Student: Here is the target, a bacterial helix-turn-helix domain-containing protein: MLVEKLLLKPEEAAEVLSIGRSKVYELIGTGELASVRIGASRRIPAEALVEFVSRLRGLVTDSAAGGRP

And here is the starting design, an 82-residue minibinder: SPREVRRAFRELRRLKRIIRRYARKYPEFRRDLLHVLRYLDRAERALRRRPSRRALRRARNGINFATDFLEYVAEKLAEDNQ

Predicted starting complex, target first:
């Protein structure tokens, strides 16, 4: 039975985002990527990944909003 | 505060020492550890240039980053020793 992961390990988040493992820990440290702790274990909510990517796309695509009269 | 600044410098220097040692000892983590080291260097320089709330926050972010990554490295090393 396949169940979608709601919480990812930092190394899994790195793979999904196609970035380095230390970069994920940097983003967590700066607060740019939301995370939670379960005991000593740190996990990244799947929605945090989506929000992070969305923010990057928003910065890249906002110039298209210049279609005003 | 001056006390928070002194504590941050102490922690940054301690973590940089550990990071350098690990980078020399464990080649497989070297690239990532050097990334951490560069971040700590920048945070330390910013704090030295102007000890402000922003510089302190950046130093704390770096301390958290380095601490969390060192714990990850330690975990992976323990797995290899089983």
């Amino acid at each position: 039975m396949l169940v979608e992961k709601l919480l990812l390990k930092p190394e899994e988040a790195a793979e999904v985002l196609s970035i380095g493992r230390s970069k994920v820990y940097e983003l967590i440290g700066t607060g740019e990527l939301a995370s939670v702790r379960i005991g000593a274990s740190r996990r990244i909510p799947a929605e945090a990944l989506v929000e992070f990517v969305s923010r990057l796309r928003g910065l890249v695509t906002d110039s298209a909003a210049g279609g005003r009269p | 505060s001056p006390r928070e600044v002194r504590r941050a410098f102490r922690e940054l220097r301690r973590l940089k020492r550990i990071i350098r040692r690990y980078a020399r000892k464990y080649p497989e983590f070297r690239r990532d550890l050097l990334h951490v080291l560069r971040y700590l260097d920048r945070a330390e320089r910013a704090l030295r240039r102007r000890p402000s709330r922003r510089a302190l926050r950046r130093a704390r972010n770096g301390i958290n980053f380095a601490t969390d990554f060192l714990e990850y490295v330690a975990e992976k090393l323990a797995e290899d020793n089983q």

Where do they meet?

Tutor: The structures and outcomes here all come from computation, with nothing measured by experiment. The site centres on a helical stretch of the target bearing Arg21, Ser22, Lys23, Tyr25, Glu26, Gly29 and Thr30.

On binder helix 2, Asp32 and His35 hydrogen-bond to target Ser22. His35 also bonds to target Glu26, against which binder Tyr39 rests. On binder helix 3, Phe65, Phe69 and Tyr72 gather around target Tyr25, while Asn61 meets target Gly29 and Thr30. Binder Asp68 and Lys76 form salt bridges with target Arg42 and Glu11, respectively.

Student: Each step builds on the incumbent, the best design so far. Does the Y39R+D68Y+K76W variant hold on to the target more tightly?

Tutor: Seemingly not; its predicted grip loosens sharply. Bulky aromatics replace the helix 3 charges that pair with target Arg42 and Glu11, and helix 2 loses its ring against target Glu26. No reliable pose emerges, so the new contacts are unknown, and no single mutation can be blamed.

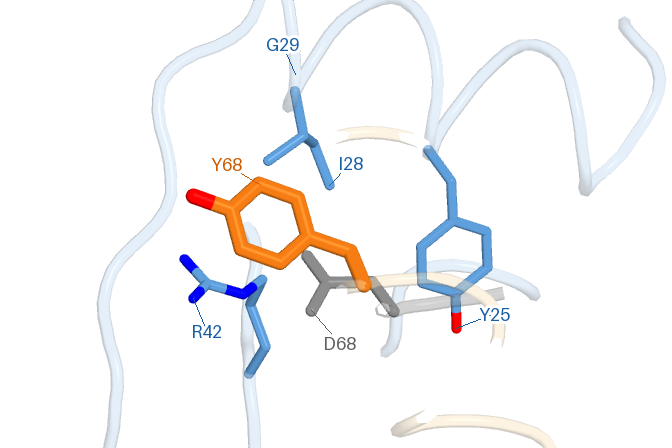
D68Y is shown near target Tyr25 and Arg42, with the old side chain gray, the new one orange and target residues blue. Throughout, dashed lines are the polar contacts of just the one model drawn; the text follows the consensus of the predictions, so the two can differ.

Student: What happens to binding when the binder carries F69Q?

Tutor: Predicted binding deteriorates badly. Binder Phe69 lies across target Arg21, Ser22 and Tyr25, and with glutamine there the binder has no dependable placement. A flexible, polar amide probably cannot replace that broad nonpolar face.

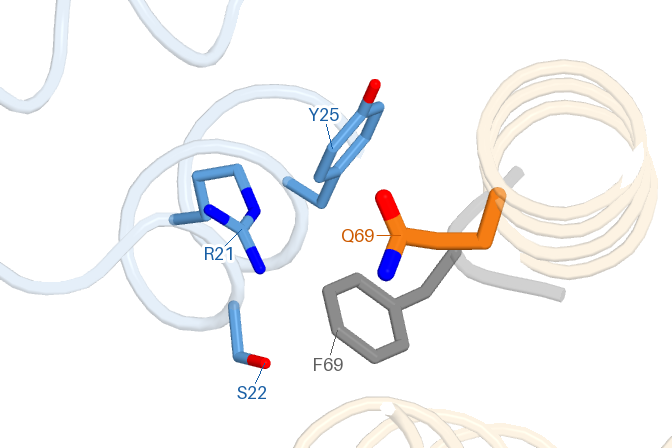
F69Q is shown with target Arg21, Ser22 and Tyr25.

Student: Any binding penalty from V36A+Y39K+F65E?

Tutor: Yes, a heavy predicted penalty, and the pose becomes uncertain. Binder Val36 only grazes target Ser22, but Tyr39 and Phe65 both lean on target Glu26. Glutamate at 65 could put like charges together while giving up aromatic packing, although the three effects cannot be separated.

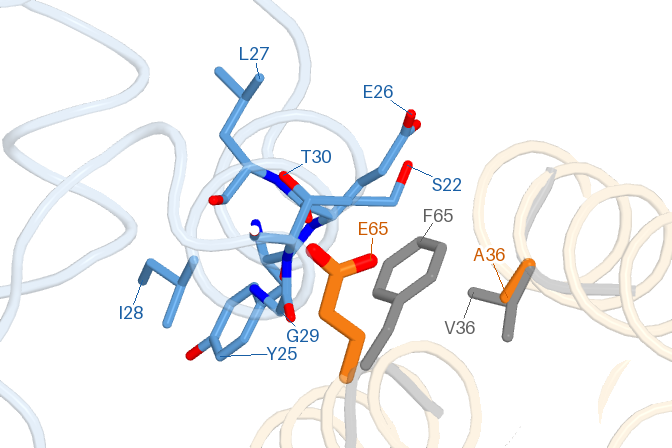
F65E and V36A are overlaid on the incumbent's pose, near target Ser22, Tyr25 and Glu26.

Student: Does D32M do anything to binding at all?

Tutor: Yes, it is predicted to weaken it greatly. Binder Asp32 hydrogen-bonds to target Ser22, and methionine is a poor substitute for a carboxylate in that role. Losing this polar anchor may explain why the variant finds no convincing pose.

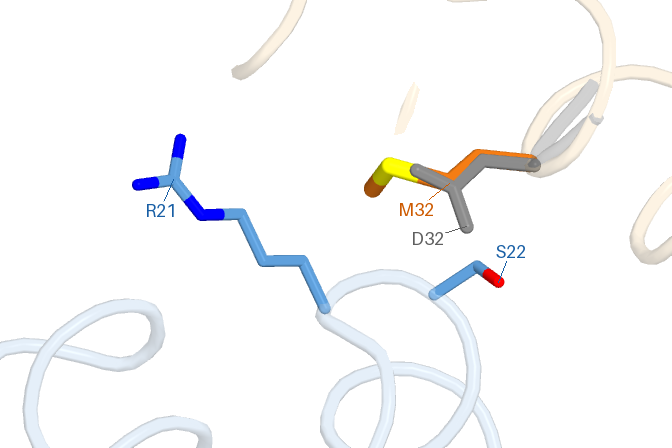
D32M is overlaid on the incumbent's pose, beside target Arg21 and Ser22.

Student: What verdict would you give D32L+D68Y+K76L?

Tutor: Unfavourable; computed binding goes far down, with no trustworthy pose. The binder gives up the charged groups that engage target Ser22, Arg42 and Glu11. Greasier side chains probably suit these polar partners poorly.

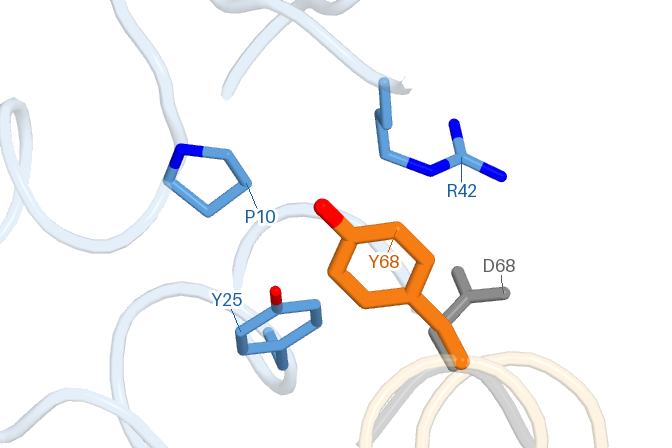
D68Y is overlaid on the incumbent's pose, with target Pro10, Tyr25 and Arg42.

Student: Does the F65N variant hold on more tightly?

Tutor: Seemingly not; its modelled grip is far looser. Binder Phe65 spans target Ser22, Tyr25 and Glu26, across a turn of the helix. Asparagine is probably too short and polar to cover that surface, and the binder's placement becomes doubtful.

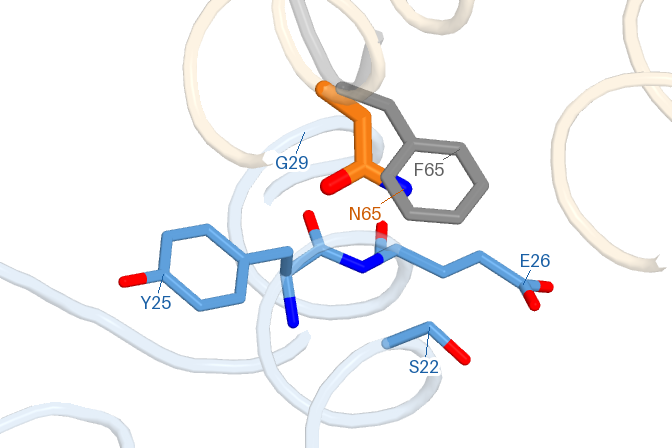
F65N is overlaid on the incumbent's pose, facing target Ser22, Tyr25 and Glu26.

Student: What happens to binding with R31A+L40A+D68G?

Tutor: Predicted binding improves greatly, and this becomes the incumbent. Binder positions 31 and 40, on helix 2, have no lasting target contact before or after. Gly68 loses the salt bridge to target Arg42 and only brushes target Tyr25.

Elsewhere, binder Asp32 now presses against target Arg21, binder Asn64 meets target Gly29, and binder Glu71 pairs with target Arg37, though binder Tyr72 loses its hydrogen bond to Arg21. Smaller side chains may let the helices settle differently, but no mutation can take the credit alone.

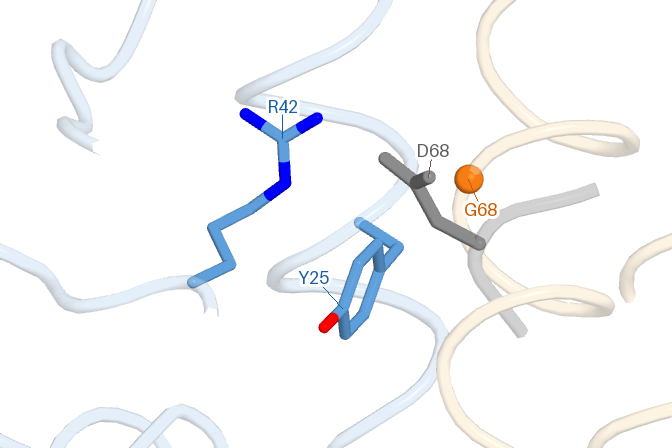
D68G is shown with target Tyr25 and Arg42.

Student: With those three carried forward, any penalty from Y39R?

Tutor: Yes, a large one is predicted. Arginine might look like a natural partner for target Glu26, yet the variant has no well-defined pose. The packing of binder Tyr39 against that glutamate apparently offers something a flexible positive charge does not.

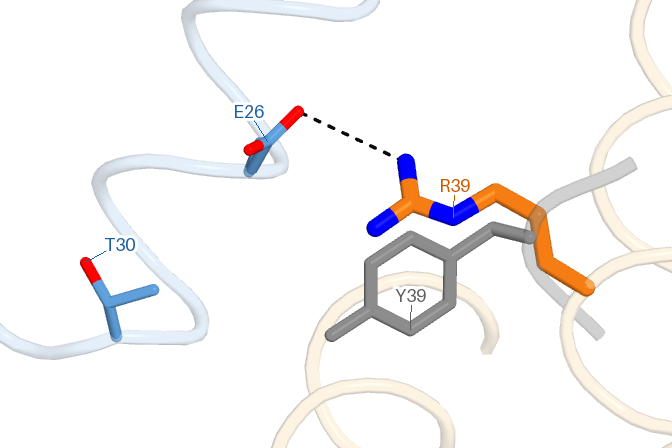
Y39R is shown with target Glu26 and Thr30.

Student: Does H35Q+F65M+Y72F do anything to binding?

Tutor: Yes, it weakens predicted binding severely and leaves the pose unresolved. Binder His35 hydrogen-bonds to target Ser22 and Glu26, while binder Phe65 and Tyr72 flank target Tyr25. Each swap looks mild, but together they remove two rings and a hydroxyl. Similar chemistry may be insufficient without the same shape.

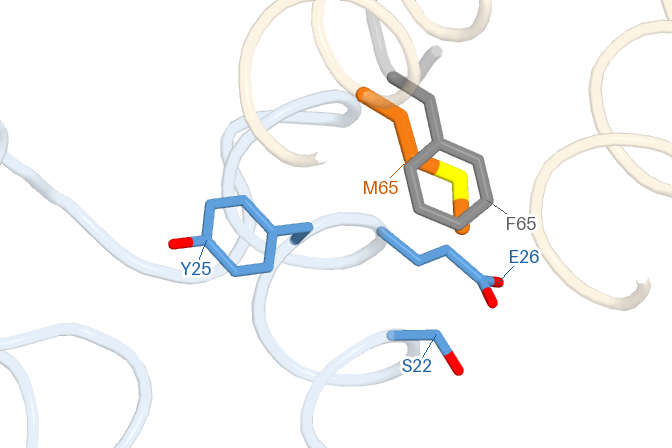
F65M is shown with target Ser22, Tyr25 and Glu26.

Student: What is your verdict on D32S?

Tutor: Unfavourable; expected binding falls steeply, and no clear pose remains. In this incumbent, binder Asp32 forms a salt bridge with target Arg21 as well as bonding to target Ser22. Serine can hydrogen-bond, but is shorter and neutral. Alongside the methionine result, this suggests the carboxylate itself matters.

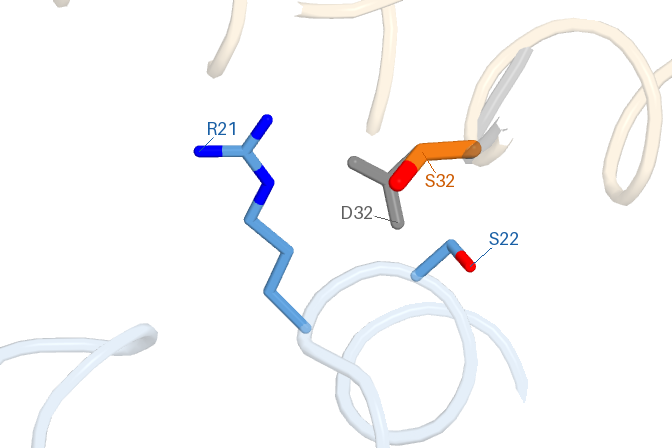
D32S is overlaid on the incumbent's pose, beside target Arg21 and Ser22.

Student: Does the E28I+F65A+E75D variant grip more tightly?

Tutor: Seemingly not; its predicted hold is much weaker and its placement uncertain. Binder Glu28 has a backbone hydrogen bond to target Arg21, which isoleucine could in principle keep. Binder Glu75 bonds to target Ser41, which aspartate might not reach. Stripping the ring from binder Phe65 is a plausible cause, though it is not isolated here.

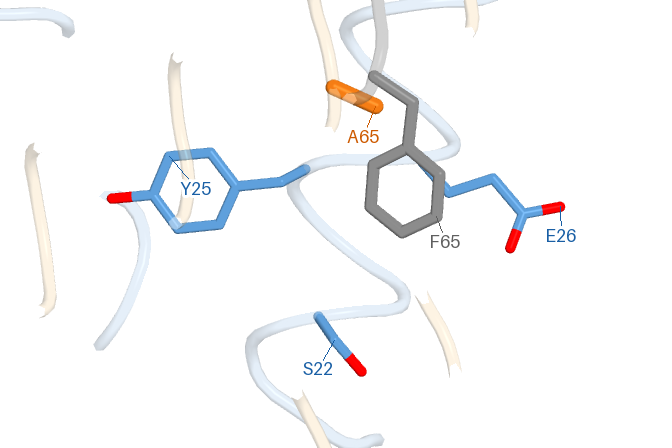
F65A is shown with target Ser22, Tyr25 and Glu26.

Student: What happens when the binder carries E44F+N61H+G68N?

Tutor: Modelled binding deteriorates sharply. Binder Glu44 has no regular target partner, Asn61 touches target Thr30, and Gly68 skims target Tyr25. Larger residues on helix 3 might crowd the target, but without a credible new pose the contacts don't settle the cause.

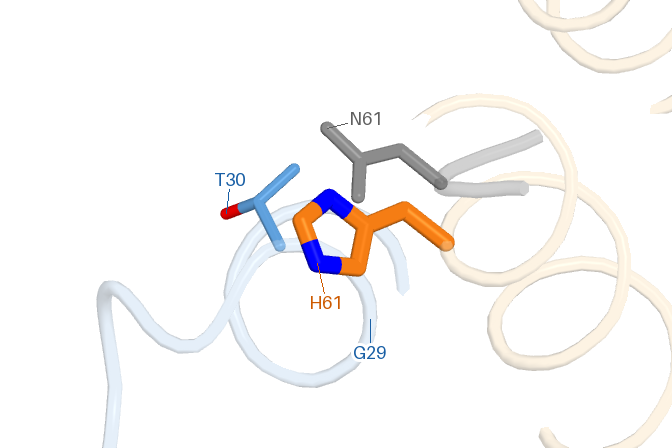
N61H is shown with target Gly29 and Thr30.

Student: Any penalty from F29V+F65Y+F69L?

Tutor: Yes, a severe computed penalty, with no reliable pose. Binder Phe29 and Phe69 both lie against target Arg21 and both lose their rings, while position 65 gains a hydroxyl. Lost surface or crowding by that hydroxyl could be responsible.

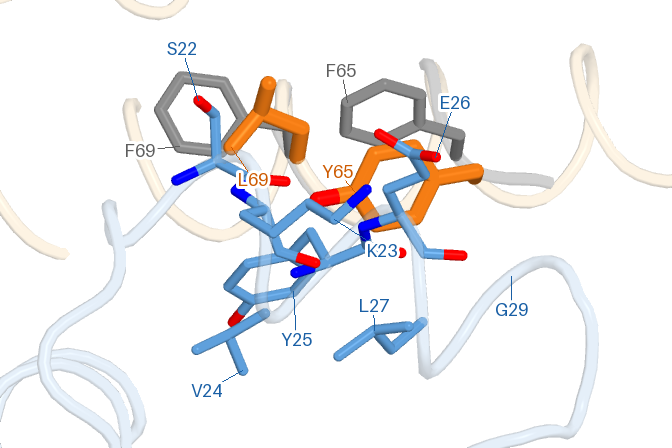
F65Y and F69L are overlaid on the incumbent's pose, near target Ser22, Tyr25 and Glu26.

Student: Does R58L+N61D+G68D do anything to binding at all?

Tutor: Not really; it is predicted to be about neutral, so the incumbent stays. Binder position 58 remains without a stable contact, and Asp61 touches target Gly29 as well as Thr30. Restored binder Asp68 rests on target Tyr25 and forms salt bridges with target Arg37 and Arg42. Added salt bridges therefore need not bring a gain, perhaps because charges must shed water to pair. This also cautions against crediting Gly68 alone for the earlier improvement.

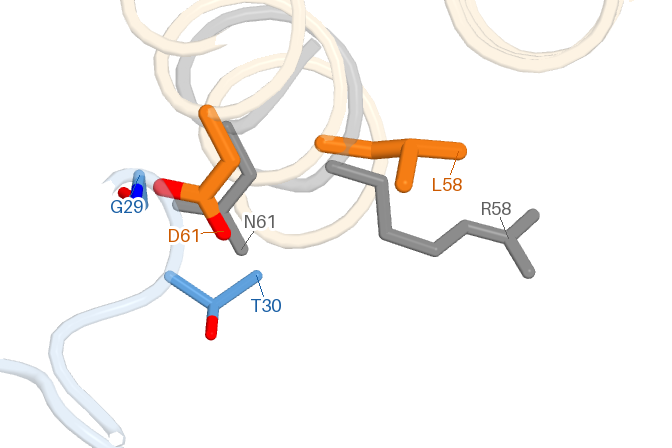
N61D and R58L are shown with target Gly29 and Thr30.

Student: What verdict would you give F65N on this incumbent?

Tutor: Unfavourable; predicted binding again drops a long way. The ring covering target Ser22, Tyr25 and Glu26 is gone, and the pose is in doubt. The contacts gained elsewhere apparently cannot compensate.

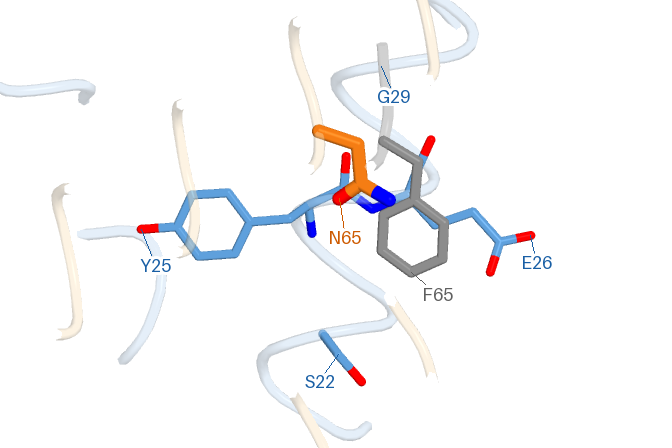
F65N is shown with target Ser22, Tyr25, Glu26 and Gly29.

Student: Does the S1M variant hold on more tightly?

Tutor: Seemingly yes; predicted binding improves, and it becomes the incumbent. Position 1 sits in a loop at the binder's N-terminus, where neither serine nor methionine keeps contact with the target. The contacts don't explain this gain.

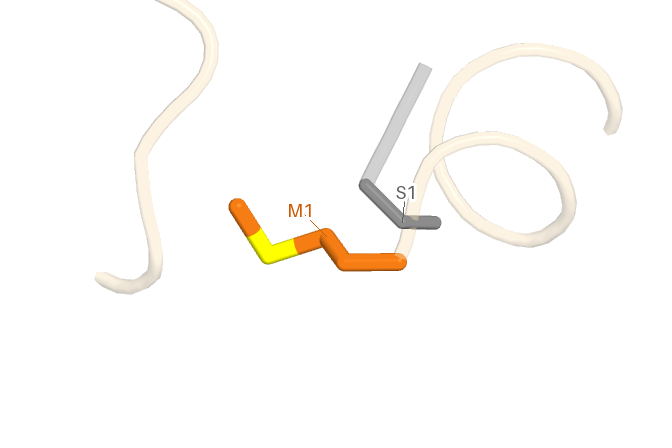
S1M is shown with no target residue close enough to draw.

Student: With Met1 retained, what happens to binding with F29G?

Tutor: It is expected to deteriorate greatly. Binder Phe29 lies against target Arg21, and glycine loses that contact. Binder Glu28 also loses its backbone bond to Arg21, Asp32 its packing there, and His35 its contact with target Lys23, although binder Tyr72 regains its hydrogen bond to Arg21. The ring may help position that arginine, and glycine may also loosen helix 2.

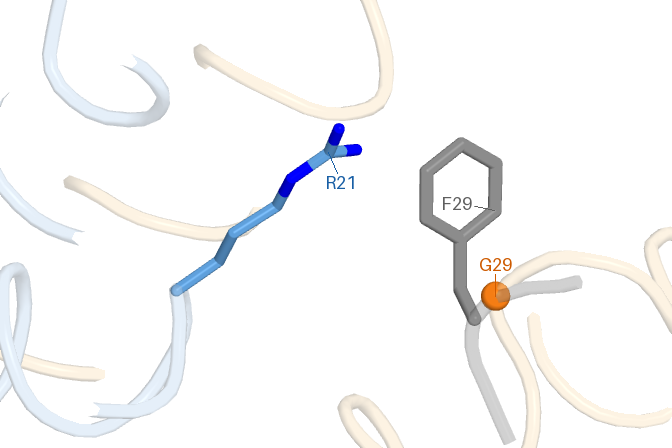
F29G is shown with target Arg21.

Student: Which design is best overall?

Tutor: The one carrying S1M+R31A+L40A+D68G, which has a confidently modelled interface and is predicted to bind far better than the start: MPREVRRAFRELRRLKRIIRRYARKYPEFRADLLHVLRYADRAERALRRRPSRRALRRARNGINFATGFLEYVAEKLAEDNQ

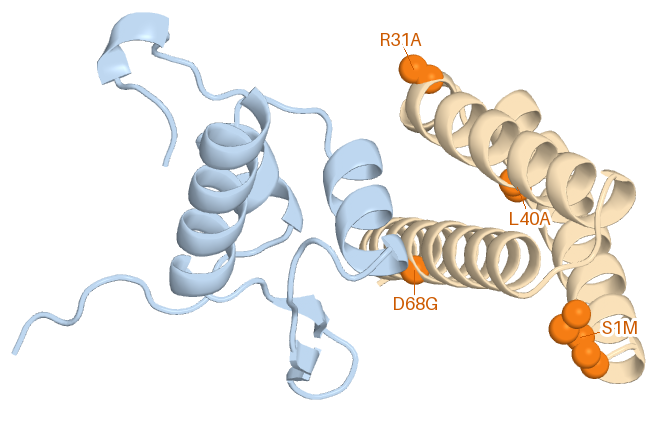
The whole final complex is shown with the target pale blue, the binder pale orange and side chains that differ from the start as orange spheres.

Student: So what does this target want from a binder?

Tutor: The predictions favour an aromatic centre with well-placed polar partners. Binder positions 65 and 69 want broad nonpolar rings over target Ser22 and Tyr25. On binder helix 2, Phe29 suits target Arg21, Tyr39 suits target Glu26, and Asp32 offers a carboxylate to target Arg21 and Ser22. Single mutations support each of these choices.

Binder His35 adds hydrogen bonds, Tyr72 adds aromatic packing, and Glu71 and Lys76 complement target Arg37 and Glu11, though none is tested alone. Binder position 68 accommodates glycine or aspartate, while tyrosine and asparagine appear only in combinations that fare poorly.

The predictions favour keeping Met1 and the Ala31, Ala40 and Gly68 combination in the binder, even though these make little or no contact. They argue against exchanging the interface rings for small, polar or charged residues, and against neutralising binder Asp32.